Side-chain changes in a minibinder against a Myrtoideae dirigent protein

The surface covered by the binder was a stretch of strands and loops, rich in aromatic side chains and bordered by basic ones, on a dirigent protein from Myrtoideae. The binder was a 64-residue miniprotein of three helices. All structures and effects on binding were computed, not measured, and may be mistaken.

Target sequence: MPRKEKLTHLHFFWHDIFTGPNLSAVIIVSPKSNSFAFFGSVSVINDALTIGPDLSSGIIGRAQGLYLSASQEEIAALMAMNLVFTEGEYKGSTLTMLRRNTIFMKVREMPVIGRTSSFRFARGYVHVRTYQFDPKTGLTVVEYDAFNRFQSQLNGANFSREVIKWDRYED

Starting binder sequence: MLTKEQKAVYAGMQLAGIAAYFLDSGQDAEEAIEAVEDIAEEHKDDKSVQRIAKEVKEFIEENR

Computed backbone of the complex, before any changes:
């Protein structure tokens, strides 16, 4: 009998606001002199995660971390952040992301390198797409689809097949 | 309070955002190019902004 996997899907919107009075992203290190591609700049973020594309639709968490310019030859950033869920089914759980972003990247996937609580035994990935962008204000809304797959710790059938493994670790 | 260097970083982020939005949403290529040109005009003396603006316009033309 094939093992059943439980697939879960979180759908939410990430808001990066780097200008104006209500910014959630701020440059804390300016780029180096004479650098190309803003090499050496660092920004700290505390970006809202919402249930719908409008910021007023309800906050379900925060993306907290940084992005920095890490190339001298092209526009490339490192994004490192925790998606911290503060409401809903996954309240108190986190997903940790680390990704190299380039300006013309067509790959819409973000690696998940860490998980806590509700996601502890899951594997998965995050798909992103830019939903809305206003070049005049810098408002950026990115749509996130987070897929998590539990390999063997779901329901009684899957759980019973994994219990033997627990016994081996407790000896 | 923004320095000239920080303003240029934000211009670069704006240009990257235009490219991502165009690719992901199907924004009209002429609207996207106009936004790029507005940013480039505001930063005529910045080599990084000028090069990035050129590259973004080329990207839009290749993918329209």
């Amino acid at each position: 009998m094939p093992r059943k996997e439980k697939l879960t899907h979180l759908h939410f919107f990430w808001h990066d606001i780097f200008t104006g009075p209500n910014l959630s992203a701020v440059i804390i290190v300016s780029p180096k002199s004479n650098s190309f591609a803003f090499f050496g700049s660092v920004s700290v973020i505390n970006d809202a995660l919402t249930i719908g594309p409008d910021l007023s639709s309800g906050i379900i968490g925060r993306a907290q971390g940084l992005y920095l310019s890490a190339s001298q030859e092209e526009i490339a950033a490192l994004m490192a952040m925790n998606l911290v869920f503060t409401e809903g089914e996954y309240k108190g759980s986190t997903l940790t992301m680390l990704r190299r972003n380039t300006i013309f990247m067509k790959v819409r996937e973000m690696p998940v390198i860490g998980r806590t609580s509700s996601f502890r035994f899951a594997r998965g990935y995050v798909h992103v797409r830019t939903y809305q962008f206003d070049p005049k204000t810098g408002l950026t809304v990115v749509e996130y689809d987070a897929f998590n797959r539990f390999q063997s710790q779901l329901n009684g059938a899957n759980f019973s097949r994994e219990v033997i493994k627990w016994d081996r670790y407790e000896d | 309070m923004l320095t000239k260097e920080q303003k240029a970083v934000y211009a670069g982020m704006q240009l990257a955002g235009i490219a991502a939005y165009f690719l992901d949403s199907g924004q009209d290529a002429e609207e996207a190019i106009e936004a790029v040109e507005d940013i480039a005009e505001e930063h005529k003396d910045d080599k990084s902004v000028q090069r990035i603006a050129k590259e973004v316009k080329e990207f839009i033309e290749e993918n329209r």

Helix 1 of the binder ran from target P31 and I27, past F18 and F133, to R108. Helix 3 lay against target F36, F38 and F104, and helix 2 touched target P135. Each trial was compared with the incumbent, the best design up to that point. Changes always refer to the binder.

Predicted affinity following V56I and F59V, in trial 1, turned out lower. Both positions lay on helix 3 and still met target F104, with I56 also reaching target I103, but binder A19 lost its contact with F104. Valine may have been a poor substitute for an aromatic ring there, although the two changes were not separated.

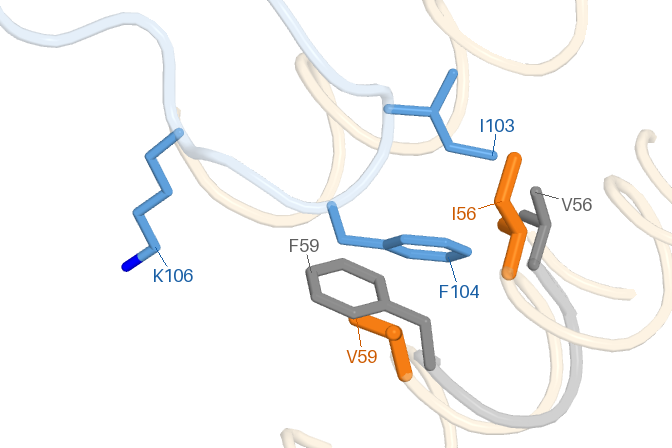
V56I and F59V near target I103, F104 and K106, with old side chains in gray, new ones in orange and target residues in blue. Throughout, dashed lines are the polar contacts of just the one model drawn; the discussion ignores those that don't recur across predictions.

In the V9W, G12V and R51Y variant of trial 2, the modelled interaction was essentially preserved. On helix 1, W9 exchanged target I27 for I75, and V12 packed against target F38 and I75 where glycine had hardly reached. Y51 stayed on target F36. Binder I52 lost target F38 and binder S48 lost a hydrogen bond, so the added bulk may only have redistributed contacts. The starting design remained the incumbent.

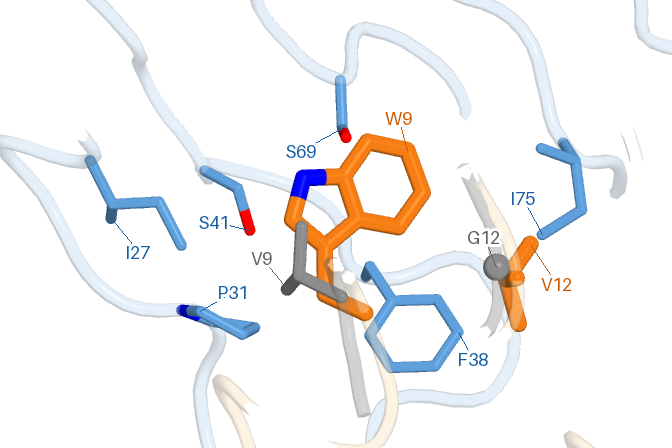
V9W and G12V among target I27, P31, F38 and I75.

In trial 3, the Q6K and G17E variant seemingly had lower predicted affinity than the incumbent. K6, early in helix 1, still lay on target I27 but lacked the glutamine's hydrogen bond to target S30. E17 reached target F133 and T140. Either the missing bond or a charge beside an aromatic ring could have been responsible.

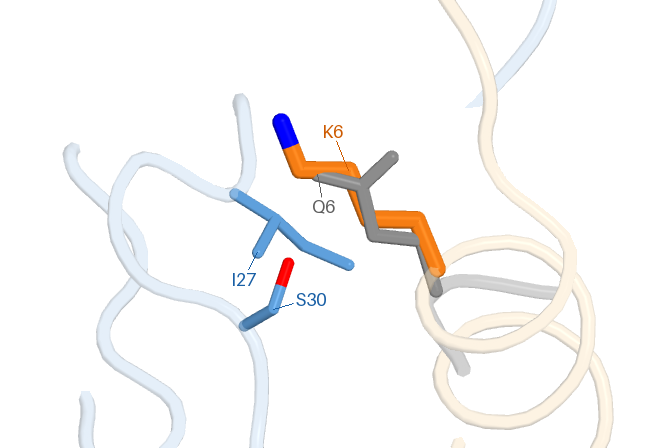
Q6K beside target I27 and S30.

Trial 4 combined S25D, S48D and V56F. Relative to the incumbent, predicted affinity was sharply lowered, and the binder could not be placed reliably. Previously, S25 had grazed target R129 and T130, S48 had sat on target F36 and F38, and V56 had met target F104. A poorly solvated charge at 48 or crowding at 56 was plausible, but there were no dependable new contacts to judge by.

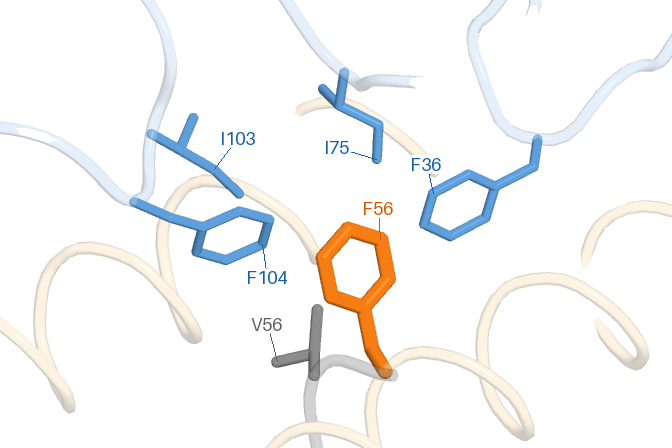
V56F with target F36, I75, I103 and F104.

With I18F and F59M, in trial 5, computed affinity came out lower. The new phenylalanine on helix 1 retained target F133 and P135, and M59 retained target F104. However, binder A35 left target P135 and binder N63 lost its hydrogen bond to target K106, suggesting that the new shapes disturbed their neighbors.

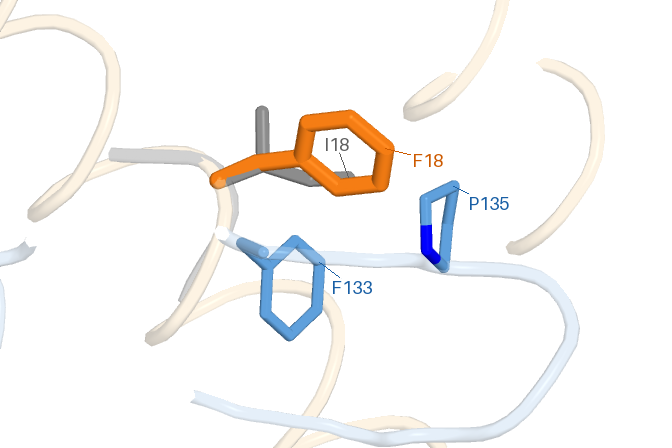
I18F against target F133 and P135.

In the Y10W and F59E variant of trial 6, the predicted interaction was weakened. W10, on helix 1, kept target F18 and traded I27 for T19. E59 put a carboxylate beside target F104, probably a poor partner for that ring, and binder L23 and N63 both lost target K106.

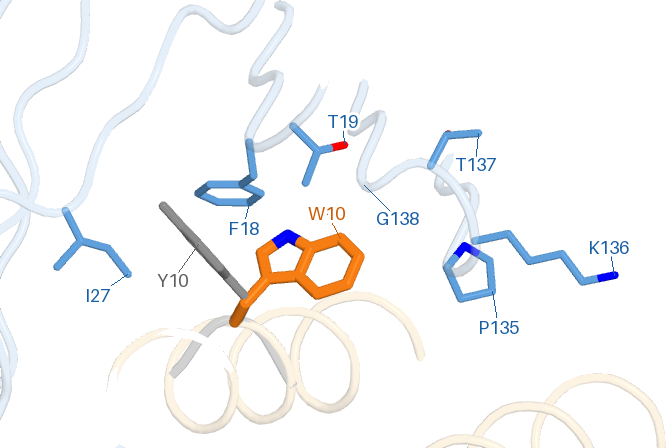
Y10W near target F18, T19 and I27.

The M13R, Y21F and E55N variant of trial 7 appeared to have about the same predicted affinity as the incumbent, and was not kept. On helix 1, R13 held target F18 and Y67 and added a hydrogen bond to target S43, while F21 covered target T130 to F133 as tyrosine had, implying that the hydroxyl was dispensable. N55 stayed on target F104. Hydrogen bonds lost at binder D24 and S48 may have offset any gain.

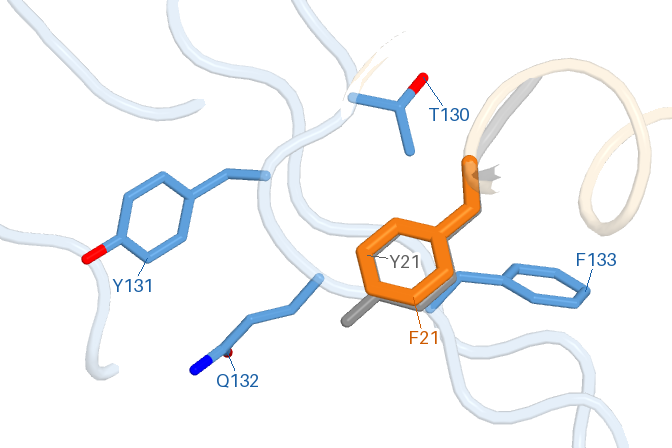
Y21F along target T130, Y131, Q132 and F133.

Trial 8 introduced Y10R, D24A and F59L, and expected affinity was lowered. R10 met target F18 and T19, and L59 remained on target F104. At the end of helix 1, alanine gave up the aspartate's salt bridge to target R108 and its hydrogen bond to the T130 backbone, a likely cost. Every variant so far that replaced F59 had also fared worse, though always alongside other changes.

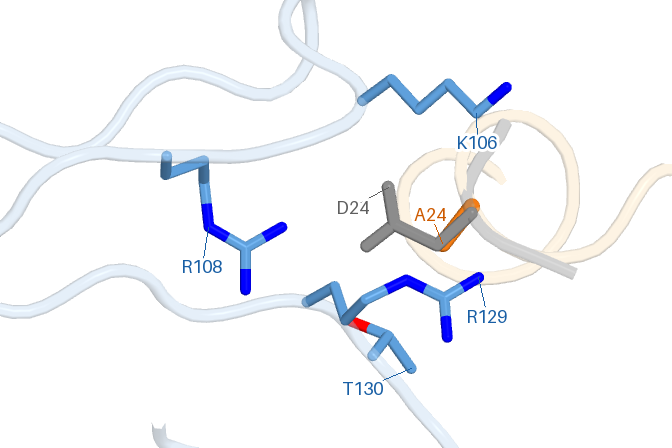
D24A near target K106, R108, R129 and T130.

Predicted affinity following Y10N and S48N, in trial 9, turned out higher, and this variant became the incumbent. N10 lay against target F18 and T19 instead of F18 and I27. Tryptophan and arginine had done likewise in less successful variants, so any benefit may have come from asparagine's smaller size. On helix 3, N48 left target F36 but kept the hydrogen bond to the target A37 backbone and added another to that of S35.

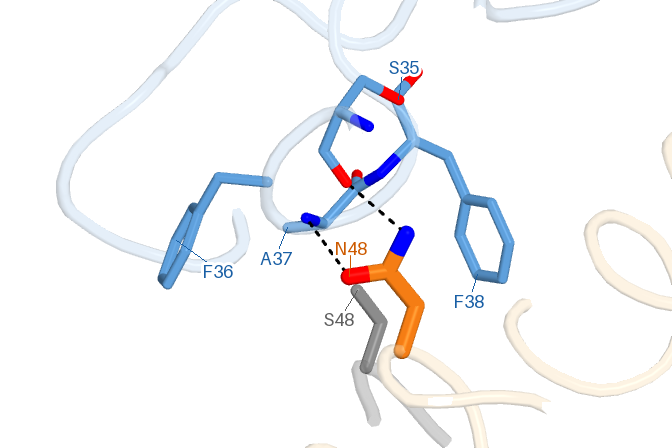
S48N beside target S35, F36, A37 and F38.

In the E5A, A16E and A35K variant of trial 10, the modelled interaction was weakened. A5 lost the glutamate's faint touch on target P31 and S33, and K35, on helix 2, stayed on target P135. E16, in mid-helix 1, hydrogen-bonded to target Y67 but placed a charge against target I103, which may have cost more than the bond returned.

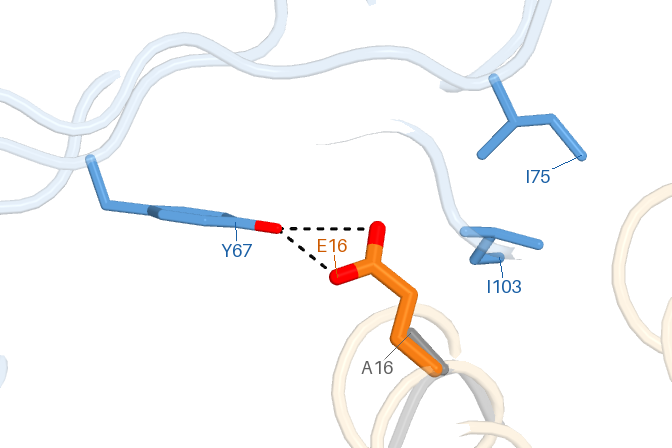
A16E among target Y67, I75 and I103.

In trial 11, the V9T and I18P variant seemingly had far lower predicted affinity than the incumbent. T9 lost target P31, P18 lost target P135, and binder Q6 no longer bonded to target S30. Proline lacks the amide hydrogen that a helix needs, so distortion of helix 1 was a likely cause, perhaps compounded by a polar threonine on a hydrophobic patch.

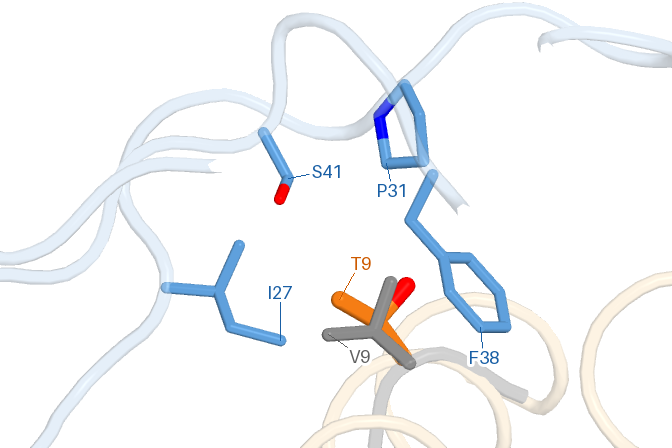
V9T near target I27, P31, F38 and S41.

Trial 12 made the single change Q14M. Predicted affinity was raised, and the change was carried forward. Glutamine, on helix 1, had packed against target F18 and F133 and hydrogen-bonded to the P135 backbone. Methionine gave up that bond and lay against target F18, T137 and G138. The glutamine's amide may therefore have been an awkward fit despite its bond.

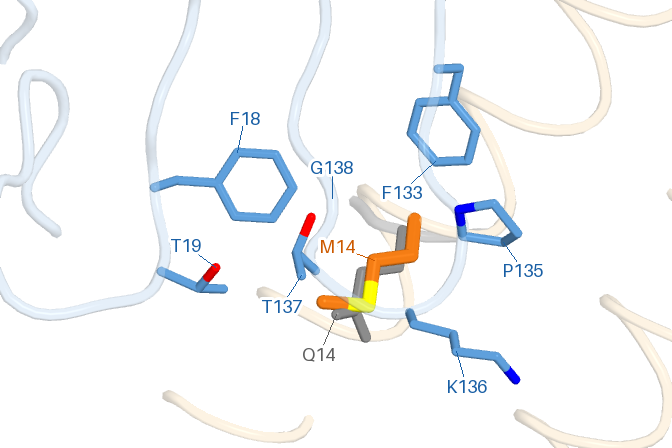
Q14M among target F18, F133, P135, T137 and G138.

With G17N, N48A and E55M, in trial 13, computed affinity came out higher, and all three changes entered the incumbent. N17 packed on target F133, which glycine had only brushed, and hydrogen-bonded to target T140. E17 had reached both residues without that bond. A48 surrendered its bonds to the target backbone but regained target F36, and M55 spanned target F36 and F104, where glutamate had met only F104. Nonpolar side chains plausibly suited these rings, but no single change could be credited.

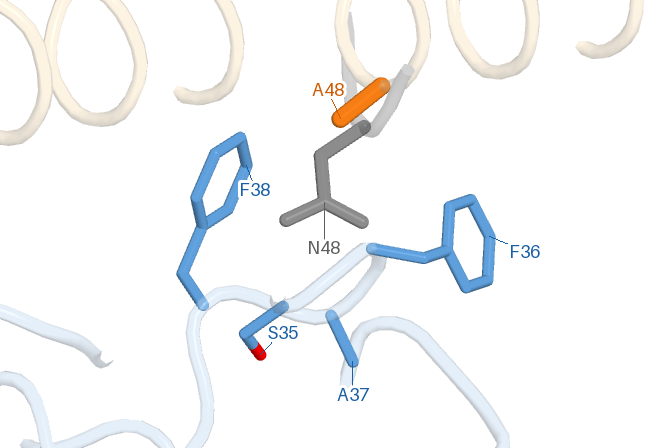
N48A beside target S35, F36, A37 and F38.

In the M14S variant of trial 14, the predicted interaction was roughly preserved, and the incumbent retained methionine. Serine touched only target F133, whereas methionine had by then reached F18, F133 and G138. Methionine's packing thus seemed inessential in this background, and the earlier gain may have owed more to removing glutamine.

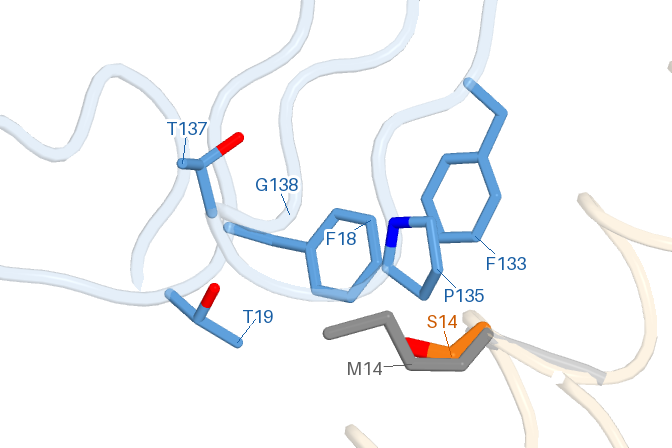
M14S near target F18, F133 and G138.

The N10Y and M55E variant of trial 15, which restored two starting residues, appeared to have lower predicted affinity than the incumbent. Y10 returned from target T19 to I27, and E55 lost target F36. At least one of N10 and M55 therefore seemed to contribute.

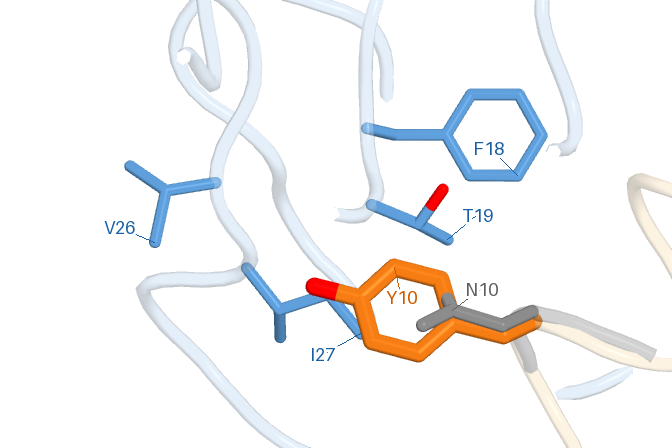
N10Y near target F18, T19, V26 and I27.

Trial 16 paired A8W with I52Y, and expected affinity was lowered. W8, on helix 1, spread over target P31, K32, S33 and F38, where alanine had scarcely touched F38. Yet binder E5 shifted, and binder Q6 lost its bond to target S30. Y52, on helix 3, kept target F38 and I75 but lost F36. The large rings may have displaced better-fitting contacts.

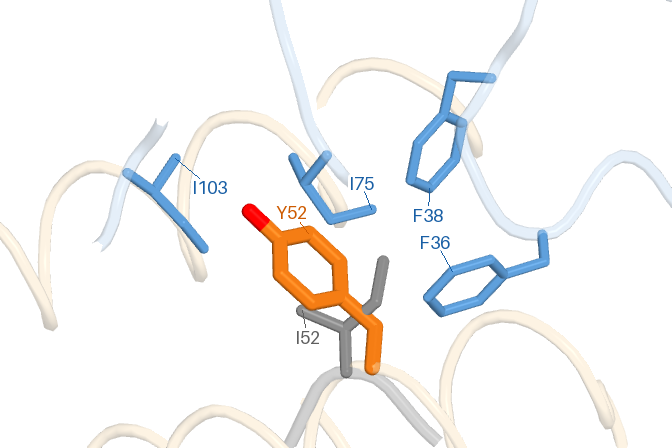
I52Y among target F36, F38, I75 and I103.

The best design overall was that of trial 13, which differed from the start by Y10N, Q14M, G17N, S48A and E55M. Its predicted binding was far better than the starting design's, and its interface was modelled with confidence.

Final binder sequence: MLTKEQKAVNAGMMLANIAAYFLDSGQDAEEAIEAVEDIAEEHKDDKAVQRIAKMVKEFIEENR

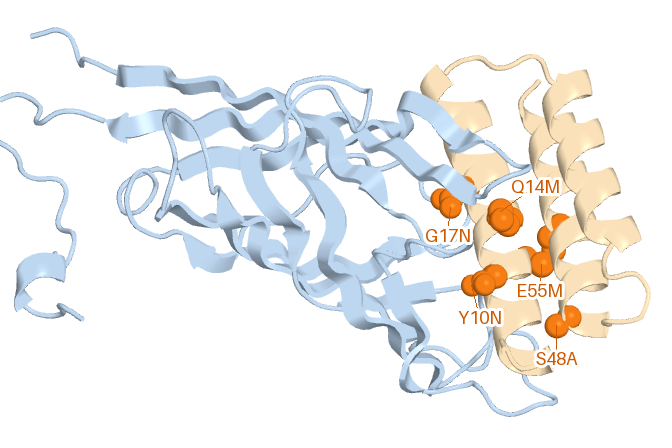
The final complex, with the target in pale blue, the binder in pale orange and side chains that differ from the start as orange spheres.

For this target, the predictions favored a largely nonpolar binder face with a few well-placed polar groups, although most positions were changed only in combination. On helix 1, they favored hydrophobic residues at 9 and 18 for target F38 and P135, alanine at 16 for target I103, and an aromatic ring at 21 along target T130 to F133. The favored polar residues were N10 by target F18 and T19, and Q6, N17 and D24, bonding to target S30, T140 and R108 respectively. Position 14 accepted methionine or serine. On helix 3, A48, I52, M55, V56 and F59 covered target F36, F38, I75 and F104. The predictions argued against proline within helix 1, replacement of F59 or D24, added bulk at 8, 52 or 56, and acidic side chains against the target's hydrophobic patches.